Mutating a minibinder against NosL

The binder covered a surface made mostly of loops on NosL, a nitrous oxide reductase accessory protein from Myxococcota. One stretch presented a methionine and a lysine, and another ran through leucine, proline, methionine and glycine, offering both nonpolar surface and exposed backbone.

The target sequence, possibly one domain of the protein: MKAWNRRAMLGLSLGFLVVGVACKGKDEARASGATGQVRCAHCGMKIASDSPWKTEVVSAGKTAVYDTPRCALFDAVGTSSKVRVQEFYDRTWLDASEVRFVRGSDVLGPMGPDLVPVNATHVGKFTKDHGGTAVAYADLTKANLEDAK

The starting minibinder, 93 residues long: VSEEEVDYEFNKIYNFYIKKLKKALKKTKSKKERKRIKRAIKRLKKQRKQMKHIRRYYAKNEDFTLEEIIMYIRRIIRSIISQYVSVDYVLNQ

Predicted structure:
Amino acid sequence: MKAWNRRAMLGLSLGFLVVGVACKGKDEARASGATGQVRCAHCGMKIASDSPWKTEVVSAGKTAVYDTPRCALFDAVGTSSKVRVQEFYDRTWLDASEVRFVRGSDVLGPMGPDLVPVNATHVGKFTKDHGGTAVAYADLTKANLEDAK
Amino acid sequence: VSEEEVDYEFNKIYNFYIKKLKKALKKTKSKKERKRIKRAIKRLKKQRKQMKHIRRYYAKNEDFTLEEIIMYIRRIIRSIISQYVSVDYVLNQ
């Protein structure tokens, strides 16, 4: 390897490594602080960056971020917007048409009871374990979102 | 904000709404409405442990003030109750 002479210089770079470590540590801490909070486009609630409830609505090339599926669905149903959700079991980002939304289960989101996005193949297990009723995205309306009990 | 502070505020709010639900149940004559109130109480008690997970979410998030956390806890509990019975009805008993 043409860079073999660089291994021989590792002893000379000990002081260099100390400087490099200090710089990287500060940059990492600063970058972590810079990734702060995002707020739900519907209710204004702060959203944790790693939230499994985070939901997106895409319209005209713009993406609005929501803290829960219920907030996103309330804004998006009846429009041509695309809704992106995280599947309950594996956290895979899917289009809302690829899941079922379980309403009335015992699973609580950041705002309390919610519509839980569940892969159609797992709905049987989910409702057995948590209760609720599965609804397809195409069947959701603002009226039946407001009537969720 | 510490988990202890959040737990203290949660217990205050939880106990307040449990008391209000029990009072509303005592004053409500309709069998149908009494059943709705009983379901709300049962659901709150069943989900008390799961709400502990949500309390930890808020307590660990540095960007949330105690006032914001209290508001969100109250919202969650009211949202659970509202699945069964009007919160305004319960509070006015």

All structures and changes in binding described here were predicted, and none was measured. Each variant was made from the baseline, the best design up to that point, and compared with it.

The first variant had tryptophan in place of Asp63, a binder loop residue whose backbone hydrogen-bonded to the target's Lys46. The modelled interface deteriorated sharply, leaving no reliable pose. A backbone bond needs no particular side chain, but the bulky indole may have disturbed the loop presenting it.

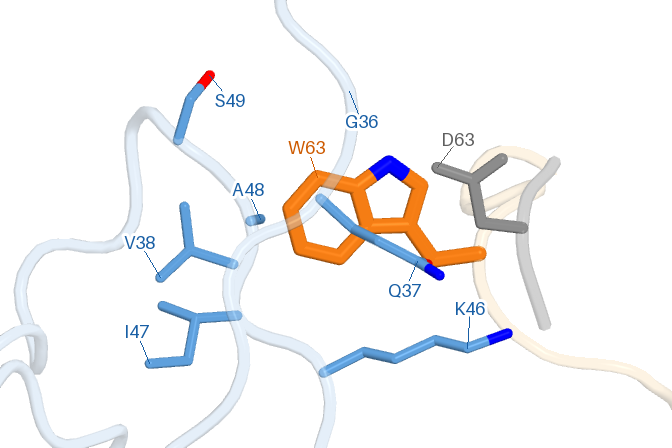
Tryptophan (orange) in place of Asp63 (gray), overlaid on the baseline pose, with target residues including Gln37 and Lys46 in blue. Each close-up shows one of several predicted models, with close polar atoms joined by dashes; the text follows the consensus of the predictions, so the two can differ.

Next came valine in place of both Asp63 and Ile76. The isoleucine, on helix 3, lay against the target's Pro110, Met111 and Gly112. The modelled interface deteriorated, and the binder's placement became uncertain. Valine may have reached that patch less well, though either mutation could have been responsible.

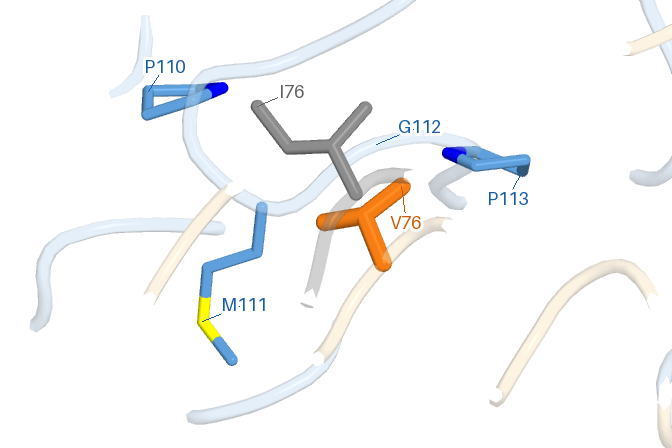
Valine in place of Ile76, overlaid near target Pro110, Met111 and Gly112.

Alanine in place of Ile54 was paired with leucine in place of Phe64, at positions touching the target's Leu108 and Lys46, respectively. A large deterioration followed in the model, with no dependable pose. Shrinking both side chains plausibly loosened packing on both target loops.

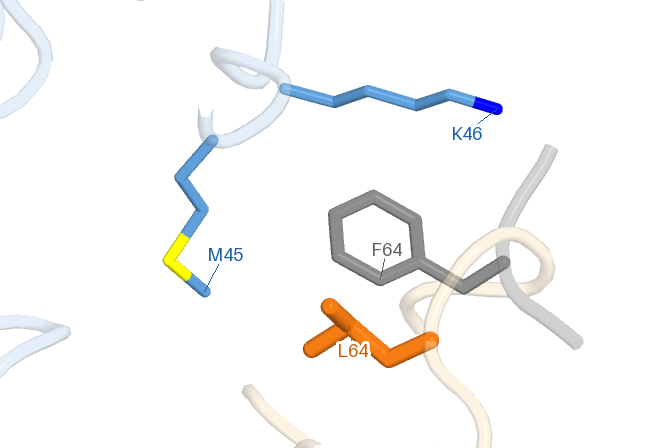
Leucine in place of Phe64, beside target Met45 and Lys46.

Another variant carried tyrosine in place of Arg36, lysine in place of Arg43 and glutamate in place of Gln83. Arg36 had no steady contact, Arg43 grazed target residues 104 to 106, and Gln83 rested on target Pro113. The modelled interface deteriorated. Glu83 still met Pro113, but the binder's Gln47, Gln50 and Ile80 lost contacts along target Asp106 to Leu108, which may explain the decline.

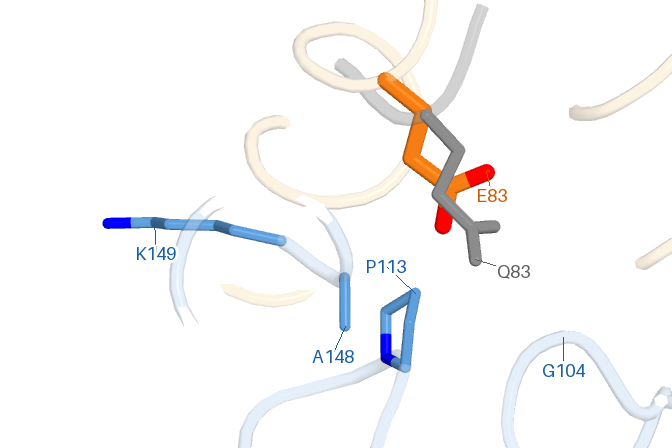
Glutamate in place of Gln83, near target Pro113 and Lys149.

Leucine in place of Arg75 changed a helix 3 residue that only brushed the target's Met111. The modelled interface improved, and this became the baseline. Leu75 settled against Met111, probably a favorable nonpolar pairing. The pose also shifted: binder Arg55 gained a hydrogen bond to the backbone of target Pro110, while binder Tyr58 lost its own.

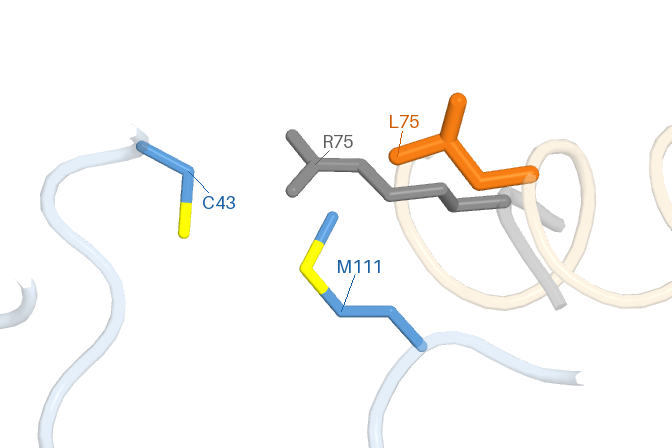
Leucine in place of Arg75, near target Cys43 and Met111.

Arginine in place of Gln50, leucine in place of Phe64 and tryptophan in place of Ile80 came together. On the target, Gln50 had touched Leu108, Phe64 had touched Lys46, and Ile80 had spanned Leu108 and Pro113. The modelled interface deteriorated greatly, and no trustworthy pose emerged. Crowding around Leu108 was one possible cause, and loss of the Phe64 ring another.

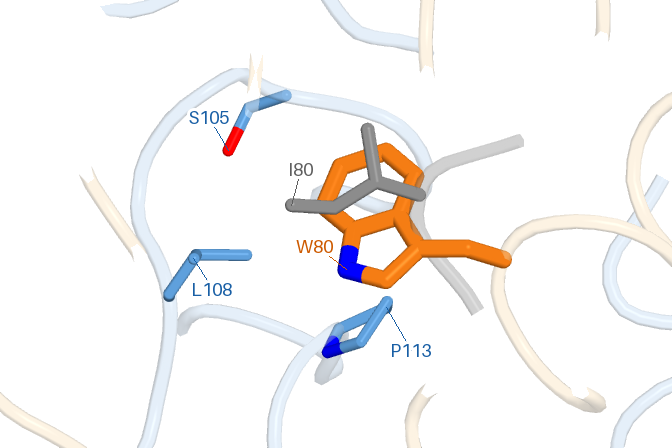
Tryptophan in place of Ile80, near target Leu108 and Pro113.

Phenylalanine in place of Tyr58 removed the hydroxyl from a ring lying on the target's Pro110. The modelled interface deteriorated. In a shifted pose, the ring only skimmed Pro110 and binder Arg55 lost its hydrogen bond there. New contacts from binder Tyr57 to target Ala48 and Ser51 apparently did not compensate.

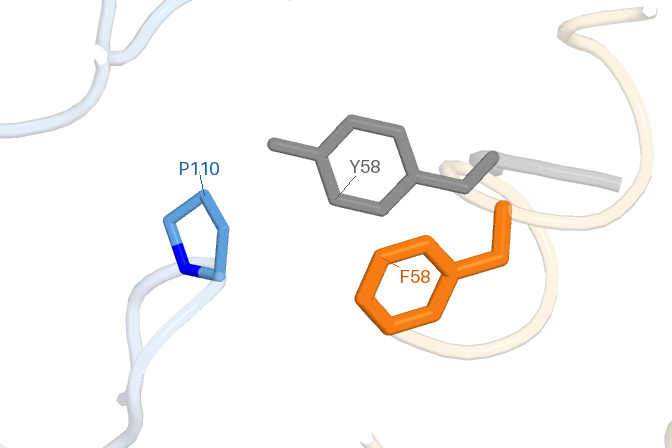
Phenylalanine in place of Tyr58 at target Pro110, with the old binder overlaid on the new pose.

Valine in place of Ile80, which touched target Leu108 and Pro113, accompanied threonine in place of Ser86, a loop residue without steady contact. The deterioration in the model was severe, and the binder could not be placed with confidence. Shortening the contact residue seemed the likelier cause, though it was not tested alone.

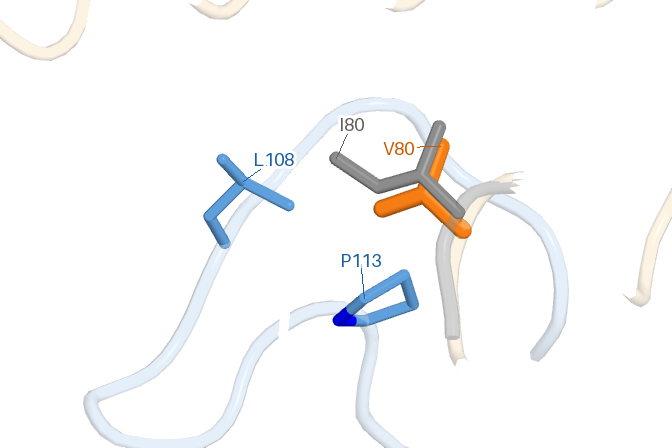
Valine in place of Ile80, overlaid near target Leu108 and Pro113.

The next variant put glutamate in place of His53, which had no steady contact, and arginine in place of Tyr72, which lay on the target's Met45. The modelled interface improved greatly, and both mutations entered the baseline. Arg72 kept the Met45 contact, reached target Pro110, hydrogen-bonded to the backbones of target Lys46 and Pro110, and formed a salt bridge with target Asp67. Its long, charged side chain thus appeared to link both loops. However, the pose shifted and Glu53 now grazed target Lys2 and Trp4, so the credit could not be assigned to either mutation.

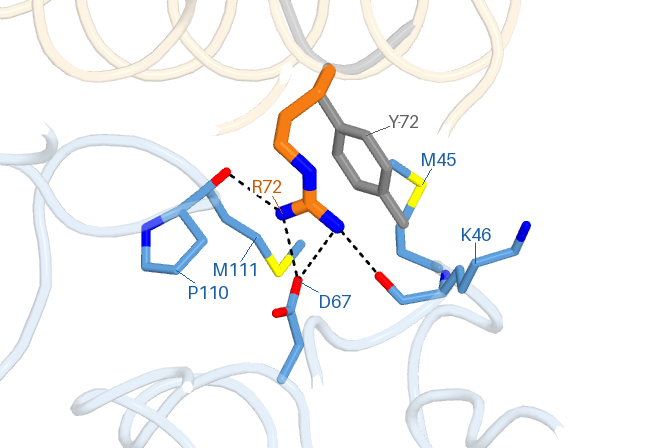
Arginine in place of Tyr72 among target Met45, Lys46, Asp67 and Pro110, with the old binder overlaid.

Methionine in place of Ile76 altered the residue seated on target Pro110, Met111 and Gly112. Here the modelled interface deteriorated. The pose moved, and both Met76 and the binder's Arg72 lost hold of Pro110. A flexible, unbranched chain may have supported this arrangement less well than isoleucine.

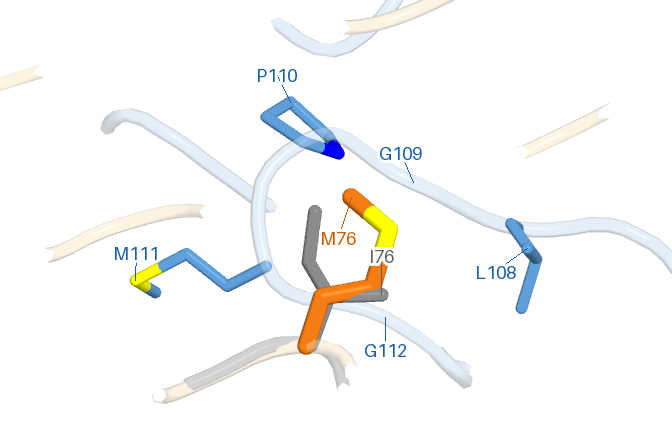
Methionine in place of Ile76 near target Pro110 and Met111, with the old binder overlaid.

Methionine in place of Ile76 was then combined with alanine in place of Thr28, a loop residue with no steady target contact. Again the modelled interface deteriorated. Met76 kept the isoleucine's partners this time, but binder Arg72 still lost its hydrogen bond to target Pro110, suggesting an indirect cost.

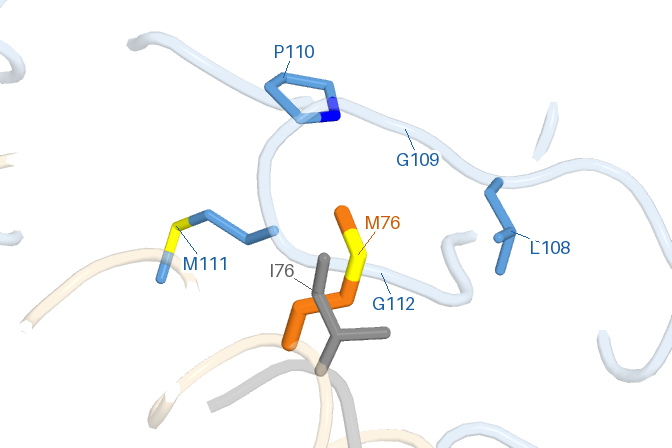
Methionine in place of Ile76, along target Leu108 to Gly112.

Methionine in place of Glu53, tryptophan in place of Glu68 and glutamine in place of Ser82 followed. Glu68 had formed salt bridges with target Arg39 and Lys46, whereas Glu53 only brushed target Lys2 and Trp4, and Ser82 target Lys149. The modelled interface deteriorated steeply, without a credible pose. Removing the charge at position 68 was a plausible but unproven cause.

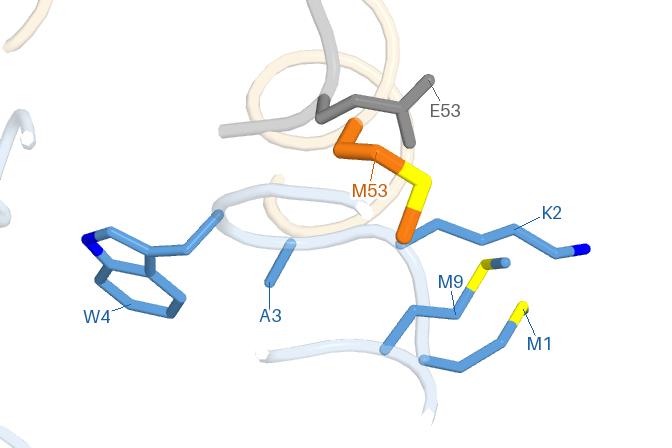
Methionine in place of Glu53, overlaid near target Lys2 and Trp4.

Tyrosine in place of Phe64, then touching target Lys46 and Ala48, was tried with methionine in place of Ile76 at the target's Pro110 patch. The modelled interface deteriorated. Tyr64 added hydrogen bonds to the backbones of Lys46 and Ala48, but binder Arg72 lost its contacts with Pro110, which perhaps outweighed them.

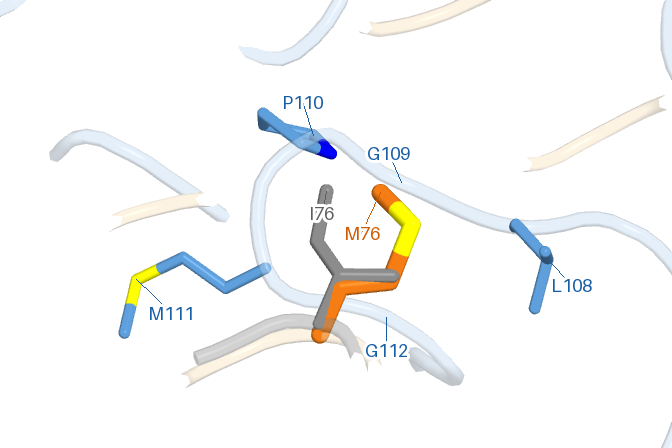
Methionine in place of Ile76, facing target Pro110, Met111 and Gly112.

Another variant had alanine in place of Thr28, aspartate in place of Glu68 and arginine in place of Leu75. Thr28 lacked steady contact, Glu68 paired with target Arg39 and Lys46, and Leu75 by now only grazed target Met111. The modelled interface improved, and all three were carried forward. Asp68 lay against Lys46 and kept that salt bridge. The restored Arg75 met target Met45 and Met111 and hydrogen-bonded to the backbone of target Cys43. Arginine may have suited this pose better than the starting one, although its contribution was not isolated.

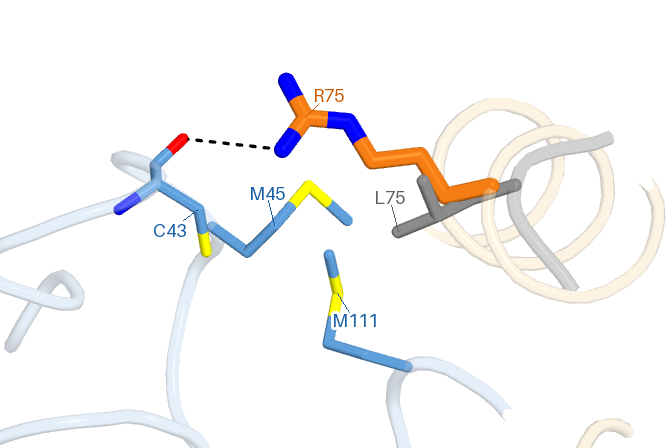
Arginine in place of Leu75, near target Cys43, Met45 and Met111.

Tryptophan in place of Phe64 enlarged the ring resting on target Lys46 and Ala48. The modelled interface deteriorated markedly. Trp64 also reached target Ile47, but the pose shifted, and binder Asp63 lost its backbone bond to Lys46 while binder Tyr57 left Ala48. The larger ring probably displaced useful neighbors.

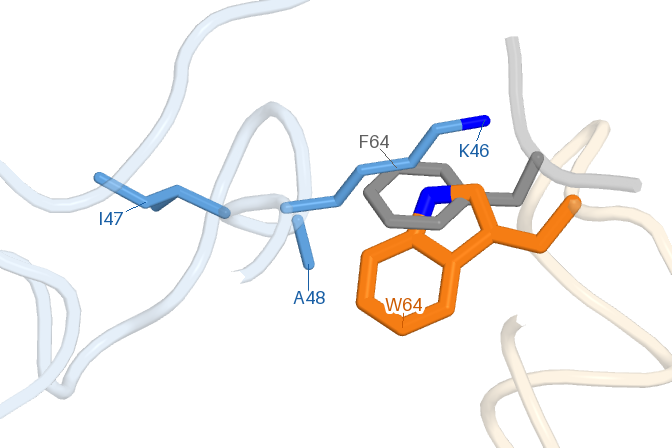
Tryptophan in place of Phe64, beside target Lys46, Ile47 and Ala48.

Phenylalanine in place of Ile54 came with serine in place of Asp63. Ile54 had touched target Trp4 and Leu108, and Asp63 target Gln37 and Lys46. The modelled interface deteriorated sharply. Phe54 exchanged Trp4 for target Gly109, and Ser63 kept the backbone bond to Lys46 but lost Gln37. These modest changes did not readily explain so large a decline.

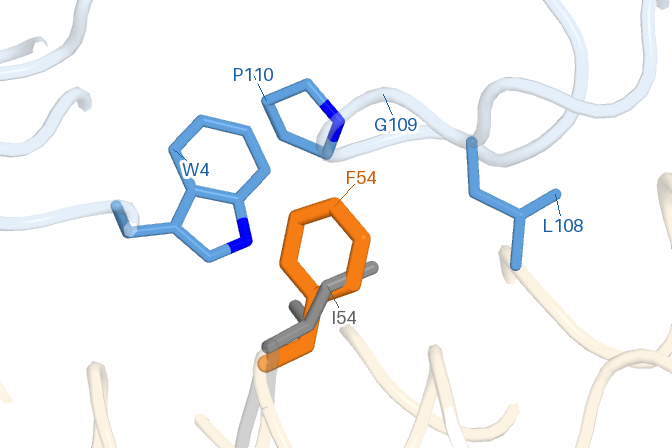
Phenylalanine in place of Ile54, near target Trp4, Leu108 and Gly109.

The best design had alanine in place of Thr28, glutamate in place of His53, aspartate in place of Glu68 and arginine in place of Tyr72, with position 75 back at its original arginine. Its interface was confidently modelled and greatly improved over the start.

Its sequence: VSEEEVDYEFNKIYNFYIKKLKKALKKAKSKKERKRIKRAIKRLKKQRKQMKEIRRYYAKNEDFTLEDIIMRIRRIIRSIISQYVSVDYVLNQ

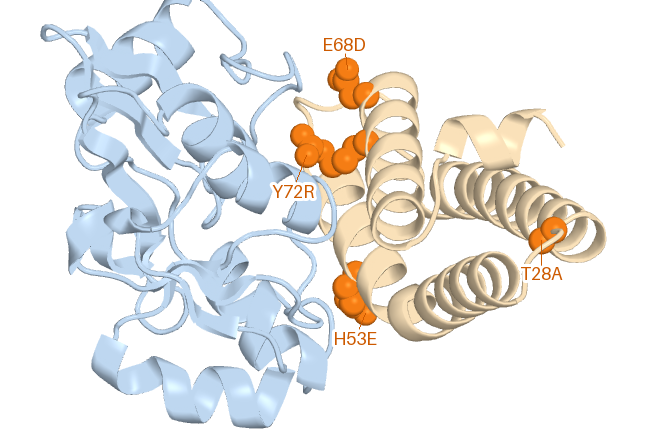
The final complex, with the target pale blue, the binder pale orange and side chains differing from the start as orange spheres.

The predictions favored a binder that held both target loops from helix 3. Arginine at 72 reached their backbones and target Asp67, an acid at 68 paired with target Lys46, and isoleucines at 76 and 80 covered the target from Leu108 to Pro113. The preference at 75 seemed to depend on the pose. On helix 2, Gln47 and Gln50 bonded to target backbone, while Ile54 and Tyr57 covered target Trp4. In the binder's loop, Asp63 and Phe64 were favored beside target Lys46.

The predictions disfavored methionine at 76, tryptophan at 63 or 64, and phenylalanine at 58. Every variant that changed binder position 54, 63, 64, 76 or 80 fared worse, though often with other mutations present, and added contacts did not reliably make up for disturbing existing ones.